Edits to a minibinder against a polymerase beta nucleotidyltransferase domain protein

The target was a protein containing a polymerase beta nucleotidyltransferase domain. Its site was a mostly helical surface in the C-terminal part of the chain, mixing hydrophobic side chains with charged and polar ones.

Target sequence: MLDKDQSAKIVNFAKAYPEISAVYLFGSHALGHPRSKSDIDLGILFHKDMDAFTRISMETEISNLLKKDVDLVDMRKSSPFLCHQIYKYGKFIYHDGSNFPFQFRASSIREYLDTNYLRTKRRANRYG

The starting binder, 91 residues long: NSSSASSSEEAAEIARNIERIRELIQIVRRLIDAAGLDEEEKDVLRFILRFLEEIVEFAERNPQNSNALIQRIFDLLVKLMDLALADDDDQ

Structure prediction before any mutation:
């Protein structure tokens, strides 16, 4: 996946941007289909909504830094299901020491439970 | 002096809430184990419960500004309890 040098580069990159609260490394199976075009998938948790140009610029910058094709996933704009997959199968490689990554994860889990995954499964089991 | 007393009171309240959360986690774990859910569903709830245990440890080490996080933990524990107690096979 990533070697120590690449992980350190990602951490140093994240430290330079106070907008970044947490970074997760995850595989393409967490997205539900392989992404053969990207070498690295990063889930980034921002403290606030970021404009698209800033996110694209960050993606380009870290891709150049690692000399790899990096796909940045903005976790604030991701579904609760995708966030749950990132938490379950991904690796938490950076956080800024604030409470925000844990508060956001708690909110994502609540929304995941509220989107009726378990209730939908129970309804299917009753009829199947 | 009053500032010192206020800070001591806040630390004590946080410690009491963490202890209550740990007690509730144990109750919820038993409810999940006894629930009328299949093992896949129980595993999802157990995974979420382990996350709540991790948040409690973080809040204990970082008590400043943890009140909102503590409230979210309580809300999630109530939700997990509701899911574990939901017996609607007769409905």
């Amino acid at each position: 996946m990533l070697d120590k040098d690449q992980s350190a580069k990602i951490v140093n990159f994240a430290k330079a941007y106070p907008e970044i609260s947490a970074v997760y490394l995850f595989g393409s199976h967490a997205l539900g289909h392989p992404r053969s075009k990207s070498d690295i998938d990063l889930g980034i948790l921002f403290h606030k909504d970021m404009d698209a140009f800033t996110r694209i610029s960050m993606e380009t910058e870290i891709s150049n830094l690692l000399k790899k094709d990096v796909d940045l996933v903005d976790m604030r704009k991701s579904s609760p299901f995708l966030c749950h997959q990132i938490y379950k199968y991904g690796k938490f490689i950076y956080h800024d020491g604030s409470n925000f990554p844990f508060q956001f994860r708690a909110s994502s889990i609540r929304e995941y439970l509220d989107t009726n995954y378990l209730r939908t499964k129970r309804r299917a089991n009753r009829y199947g | 002096n009053s500032s010192s007393a206020s800070s001591s009171e806040e630390a004590a309240e946080i410690a009491r809430n963490i202890e209550r959360i740990r007690e509730l986690i144990q109750i919820v774990r038993r409810l999940i184990d006894a629930a009328g859910l299949d093992e896949e569903e129980k595993d999802v709830l157990r995974f979420i419960l382990r996350f709540l245990e991790e948040i409690v440890e973080f809040a204990e080490r970082n008590p400043q500004n943890s009140n909102a996080l503590i409230q979210r933990i309580f809300d999630l524990l109530v939700k997990l309890m509701d899911l574990a107690l939901a017996d609607d096979d007769d409905q």

All structures and outcomes here came from computation, and none was measured in an experiment.

The binder met the site mainly through its second and third helices. From the second, Phe47 lay against the target's His84, Tyr87 and Lys88, while Ile48, Phe51, Ile55 and Phe58 followed the target surface from Leu113 to Asn99. The third contributed Leu69, Arg72, Leu76, Lys79 and Leu83. Each design was made from the best one so far, called the reference, and compared with it. Edited positions always belong to the binder.

The first design had serine in place of Asp38 and asparagine in place of Asp88, and the calculation was indifferent to the pair. Neither position, one in a loop and one late in the third helix, touched the target steadily before or after. The binder's Gly36 backbone and Glu41 picked up polar contacts with the target's Arg122, to no net benefit, so the reference stayed.

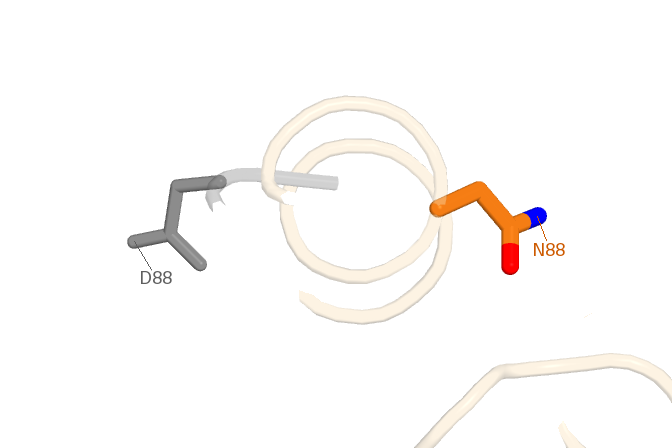
Asparagine in place of Asp88, with the old binder laid onto the new pose, the old side chain gray and the new one orange; target residues, blue in these close-ups, are too distant to appear here. These views use one predicted model apiece and draw its polar contacts as dashes; the text counts only contacts that most of the models share.

Methionine in place of Glu54, with valine in place of Ala68, was strongly disfavored. Glu54 in the second helix had only grazed the target's Arg105, and Ala68 in the third had grazed its Gln103. The variant could not be placed on the target with confidence. Such light contacts did not explain so large a loss, though valine's modest helix propensity may have contributed.

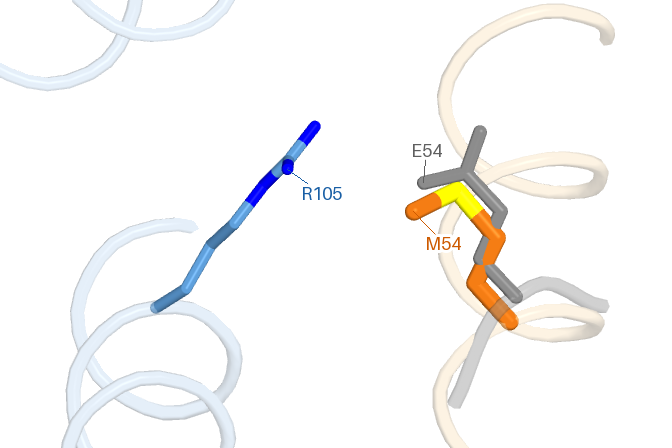
Methionine in place of Glu54 near the target's Arg105, with the variant laid onto the earlier design's pose.

Glutamate in place of Leu37 and threonine in place of Phe58 were together expected to hurt badly. No reliable pose emerged. Leu37 was a loop residue with no lasting target contact, whereas Phe58 had rested against the target's Asn99 and Phe102. Trading that broad ring for a small polar side chain was the likelier cause, although the edits were not tested apart.

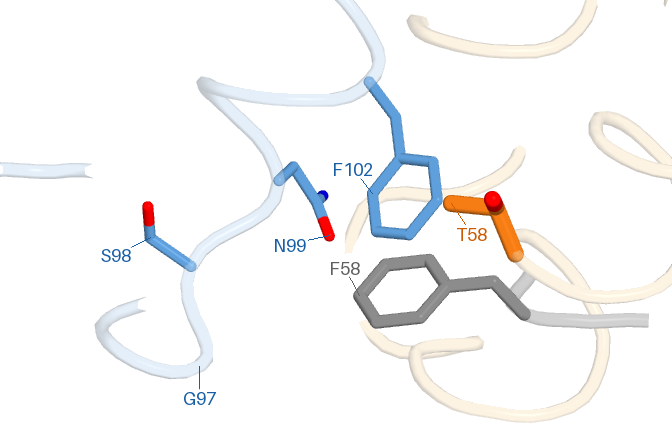
Threonine in place of Phe58, laid onto the earlier design's pose, with the target's Gly97, Ser98, Asn99 and Phe102.

The calculation also disfavored asparagine in place of Leu45. This second-helix leucine had no steady contact with the target, yet the binder's placement became uncertain without it. Asparagine is polar and a poor helix former, so it may have unsettled the binder's own structure.

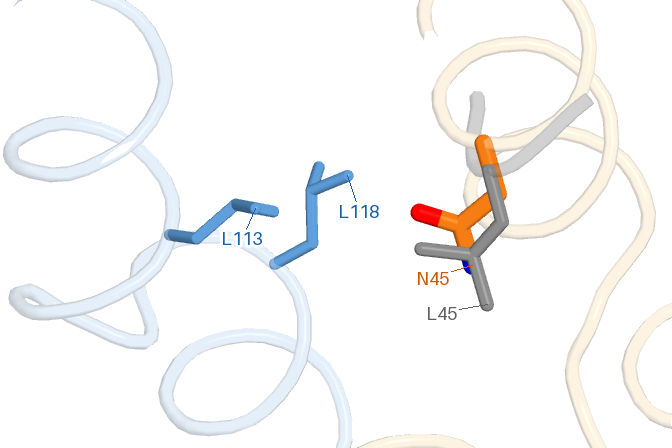
Asparagine in place of Leu45, shown with the target's Leu113 and Leu118.

Lysine in place of Phe51, combined with leucine in place of Phe58, was heavily disfavored. Phe51 had covered the target's Arg105 and Ile109, and Phe58 its Asn99 and Phe102. With both rings gone, the model found no convincing arrangement. Lysine would bring positive charge beside an arginine and onto a hydrophobic patch, a plausible problem that could not be separated from the edit at 58.

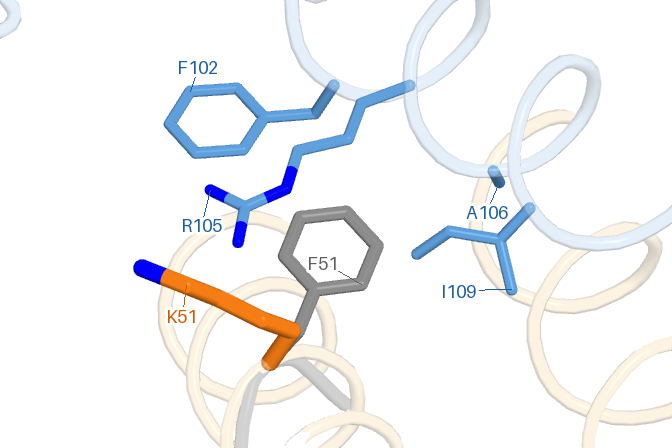
Lysine in place of Phe51, laid onto the earlier design's pose, with the target's Phe102, Arg105, Ala106 and Ile109.

Lysine in place of Leu80 was expected to hurt. The leucine, in the third helix, had only brushed the target's Leu113, but the variant had no dependable pose. Perhaps a charge was unwelcome so near that hydrophobic residue, or the leucine helped hold the binder's helices together. The starting binder remained the reference.

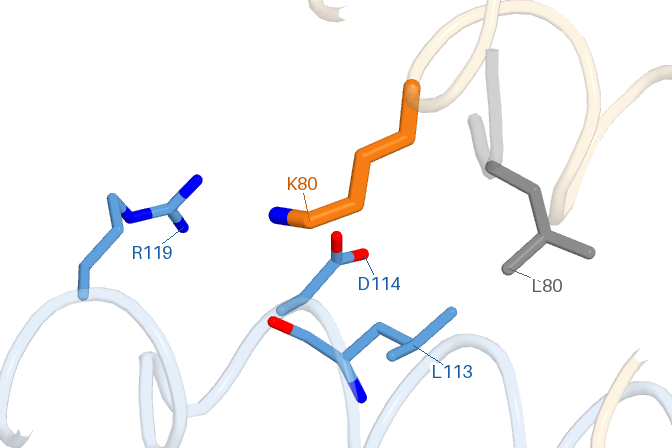
Lysine in place of Leu80, laid onto the earlier design's pose, with the target's Leu113, Asp114 and Arg119.

Methionine in place of Ile55, with arginine in place of Lys79, was strongly favored by the calculation. Ile55 had touched the target's Phe102, and the longer, flexible methionine reached its Ala106 as well. Arg79 kept the lysine's contact with the target's Leu113 and salt bridge to Asp114, and also lay against its Arg110, despite the like charge. Broader packing at either position could have produced the gain. Both edits went into the new reference.

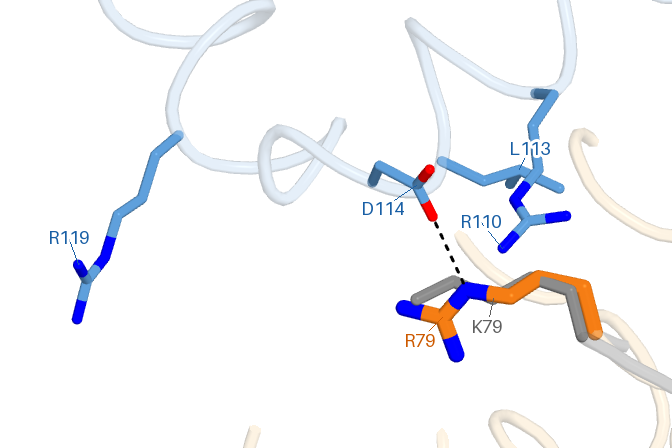
Arginine in place of Lys79, with the target's Arg110, Leu113, Asp114 and Arg119.

A design with lysine in place of Glu41 and arginine in place of Ala68 was expected to hurt greatly. Glu41, early in the second helix, had lain against the target's Leu118. The lysine instead met its Tyr117 and Lys121 and hydrogen-bonded to Thr120, while Arg68, like the alanine, scarcely reached the target's Gln103. Elsewhere, the binder's Phe51 lost the target's Ala106 and Leu69 lost its Asn99. Adding positive charge near a site rich in lysine and arginine may have outweighed the new contacts.

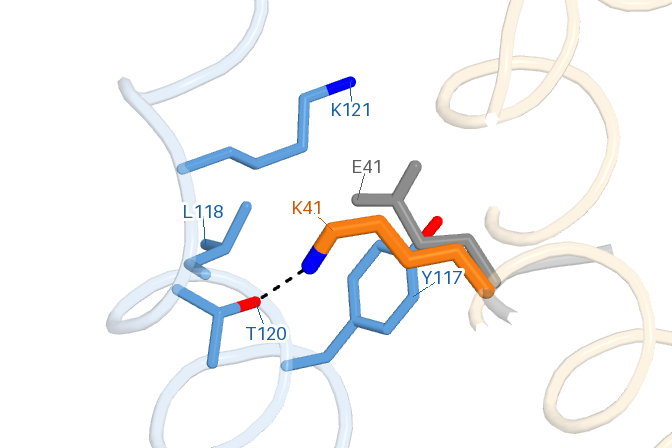
Lysine in place of Glu41, with the target's Tyr117, Leu118, Thr120 and Lys121.

Aspartate in place of Val44 was expected to help. The valine, in the second helix, had made only glancing contact with the target's His84 and Tyr112. Aspartate packed against both, hydrogen-bonded to both and formed a salt bridge with the target's Lys88. The binder's Ile48 also gained contact with the same histidine and tyrosine. A carboxylate apparently suited this cluster of hydrogen-bond donors, and since the edit came alone, the credit was its own. This design became the reference.

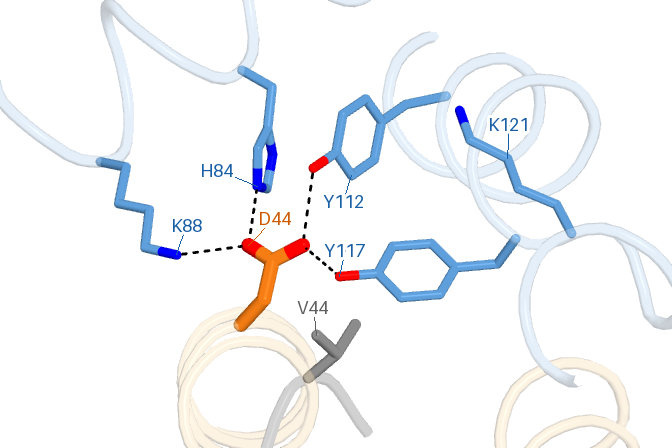
Aspartate in place of Val44, with the target's His84, Lys88, Tyr112, Tyr117 and Lys121.

Lysine in place of Leu69 and serine in place of Asp75, both in the third helix, were disfavored. Leu69 had nestled against the target's Asn99, Phe102 and Gln103, but lysine managed only a faint touch on Asn99. Serine gave up the aspartate's salt bridge with the target's Arg110, and the binder's Phe58 lost its contact with Asn99. Either the lost packing or the lost charge pair could have been responsible.

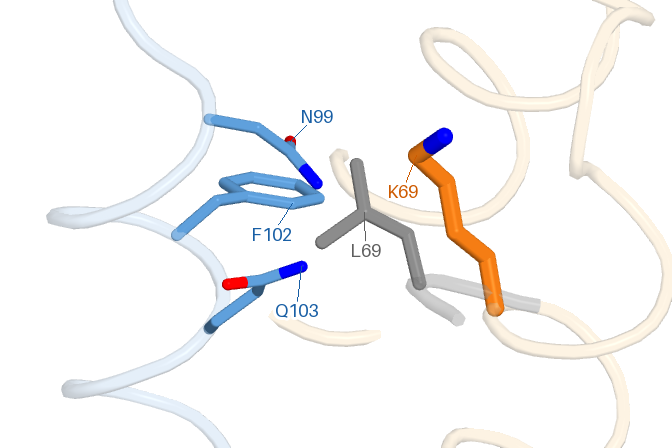
Lysine in place of Leu69, with the target's Asn99, Phe102 and Gln103.

With lysine in place of Leu83, the single edit was expected to hurt. In the reference, this third-helix leucine lay against the target's Tyr117. The lysine met the target's Leu113 instead, and the whole binder shifted, suggesting that a hydrophobic side chain here helped seat it.

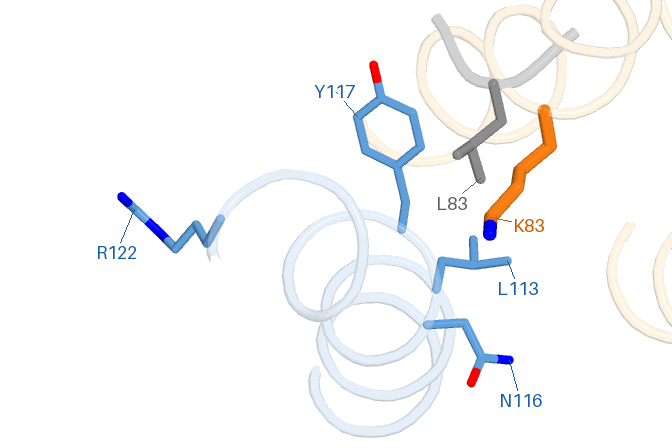
Lysine in place of Leu83, with the target's Leu113, Asn116, Tyr117 and Arg122.

Isoleucine in place of Leu45 was expected to make little difference and was not kept. The leucine by now skimmed the target's Leu113 and Tyr117, while isoleucine had no steady contact. Taken with the earlier asparagine, this suggested that hydrophobic character mattered more here than those light touches.

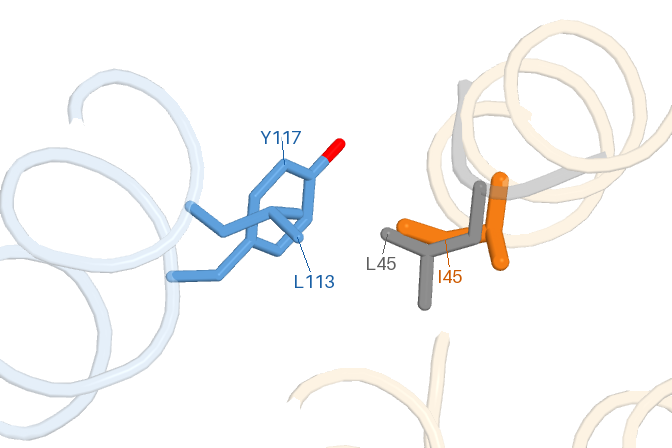
Isoleucine in place of Leu45, with the target's Leu113 and Tyr117.

The calculation disfavored glycine in place of Met55 together with serine in place of Leu83. Glycine abandoned the methionine's contacts with the target's Phe102 and Ala106, and serine lost its Tyr117, only just reaching Leu113. The binder moved, with Phe58 leaving the target's Asn99 and Phe102 and Asp44 no longer packing against its Tyr112. The binder's Glu40 and Glu41 found new partners among the target's Leu118, Lys121 and Arg122, but these apparently could not replace two hydrophobic anchors.

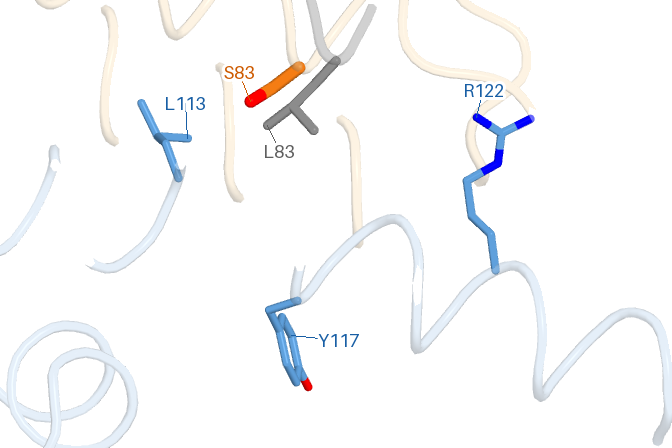
Serine in place of Leu83, with the target's Leu113, Tyr117 and Arg122.

Glutamine in place of Arg72, with isoleucine in place of Leu83, was favored. Like the arginine, Gln72 touched the target's Ala106 and hydrogen-bonded to its Ser107, but it also packed against Gln103 and bonded to that residue's backbone. Ile83 extended the leucine's contact with the target's Tyr117 to Leu113 and Leu118. The binder's Leu45 settled against Tyr117 and Arg79 against Leu118, although Asp44 stopped packing on the target's His84. The compact amide and the branched hydrocarbon each seemed a closer fit, and both were carried into the new reference.

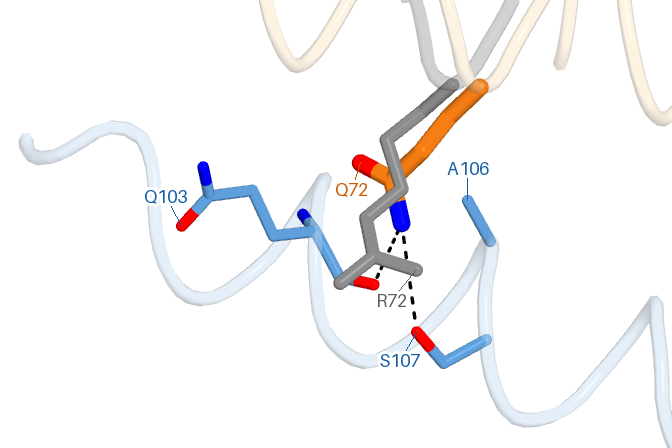
Glutamine in place of Arg72, with the target's Gln103, Ala106 and Ser107.

Tyrosine in place of Asp44 and leucine in place of Ile48 were expected to hurt severely. Asp44 had hydrogen-bonded to the target's His84, Tyr112 and Tyr117 and paired with its Lys88. Tyrosine touched all three rings but kept only the bond to His84 and lost the salt bridge. Leu48 retained the target's Ile109 and Leu113 while losing His84 and Tyr112. The binder's Glu41 and Leu45 also came away from Tyr117, and Phe47 from His84. Aromatic bulk was probably a poor substitute for the polar network, though the leucine may have shared the blame.

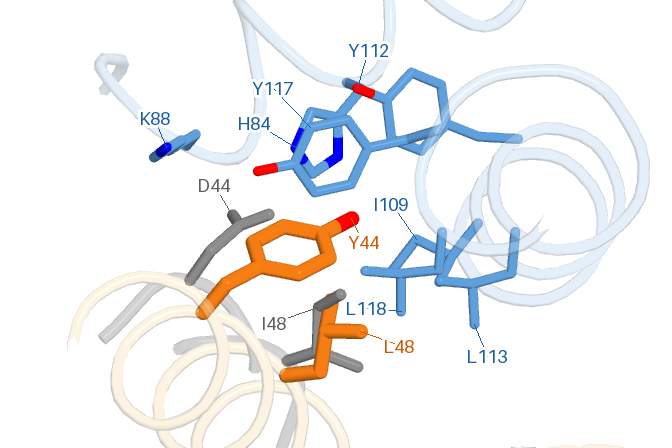
Tyrosine in place of Asp44 and leucine in place of Ile48, with the target's His84, Lys88, Ile109, Tyr112, Leu113, Tyr117 and Leu118.

Valine in place of Leu76, with glutamate in place of Asp87, was neither favored nor disfavored. Leu76, in the third helix, had spanned the target's Ala106, Ile109 and Arg110, whereas valine touched only Ile109. Glu87 just reached the target's Lys121, where aspartate had no steady contact. The contacts did not show why the reduced packing cost so little, and the reference was unchanged.

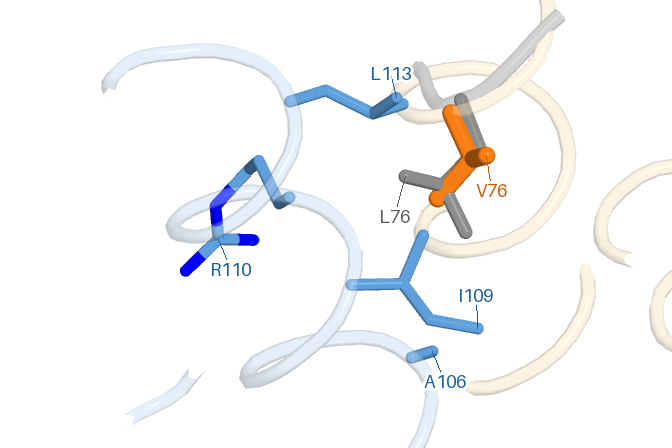
Valine in place of Leu76, with the target's Ala106, Ile109, Arg110 and Leu113.

Leucine in place of Phe58 and glutamine in place of Ile83 were disfavored by the calculation. Leu58 kept the target's Phe102 but lost its Asn99. Gln83 stayed against the target's Leu113 and hydrogen-bonded to its backbone and to Asn116, but gave up Tyr117 and Leu118. As the binder shifted, Glu41 left Tyr117 for a salt bridge with the target's Arg122, Arg79 met Leu113, and Asp44 lost its packing on the target's Tyr112 and its bond to Tyr117. The added hydrogen bonds seemingly did not repay what was lost.

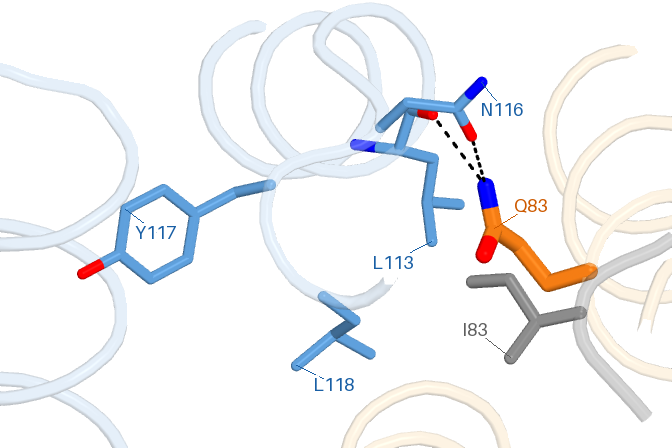
Glutamine in place of Ile83, with the target's Leu113, Asn116, Tyr117 and Leu118.

The best design overall therefore carried Asp44, Met55, Gln72, Arg79 and Ile83. It was strongly favored over the starting binder, and its interface was predicted with confidence.

Final sequence: NSSSASSSEEAAEIARNIERIRELIQIVRRLIDAAGLDEEEKDDLRFILRFLEEMVEFAERNPQNSNALIQQIFDLLVRLMDIALADDDDQ

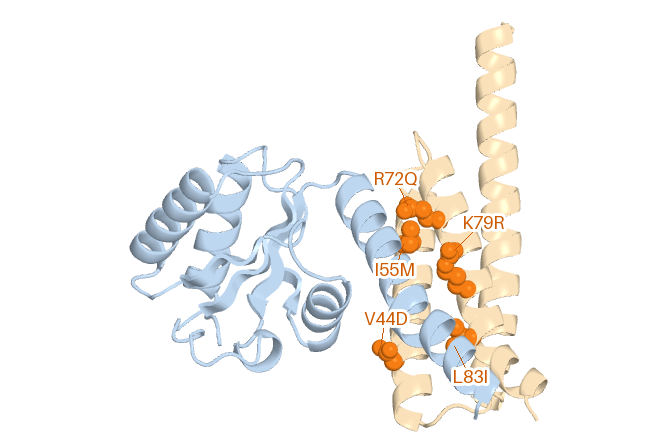
The whole final complex, with the target pale blue, the binder pale orange and the side chains that differ from the start as orange spheres.

For this target, the predictions favored a hydrophobic binder face covering the target's Phe102, Ala106, Ile109 and Leu113. Its main members were the binder's Ile48, Phe51, Met55, Phe58, Leu69 and Leu76, though valine appeared tolerable at 76. Phe47 covered the target's His84, Tyr87 and Lys88, and a branched hydrophobic residue at 83 met its Leu113, Tyr117 and Leu118.

Around that face, the predictions favored matched polar groups. The best-supported was aspartate at binder position 44, facing the target's His84, Lys88, Tyr112 and Tyr117. The favored design also set glutamine at 72 against the target's Gln103 and Ser107, aspartate at 75 against Arg110, arginine at 79 against Asp114, and the Asn65 backbone against Asn99.

The predictions argued against asparagine at binder position 45 and lysine at 80 or 83, even though 45 and 80 had little or no target contact at the outset. On the weaker evidence of paired edits, they also discouraged lysine at 51 or 69, shrinking 55 or 58, enlarging Ala68, putting tyrosine at 44, adding positive charge at 41 and making 83 polar.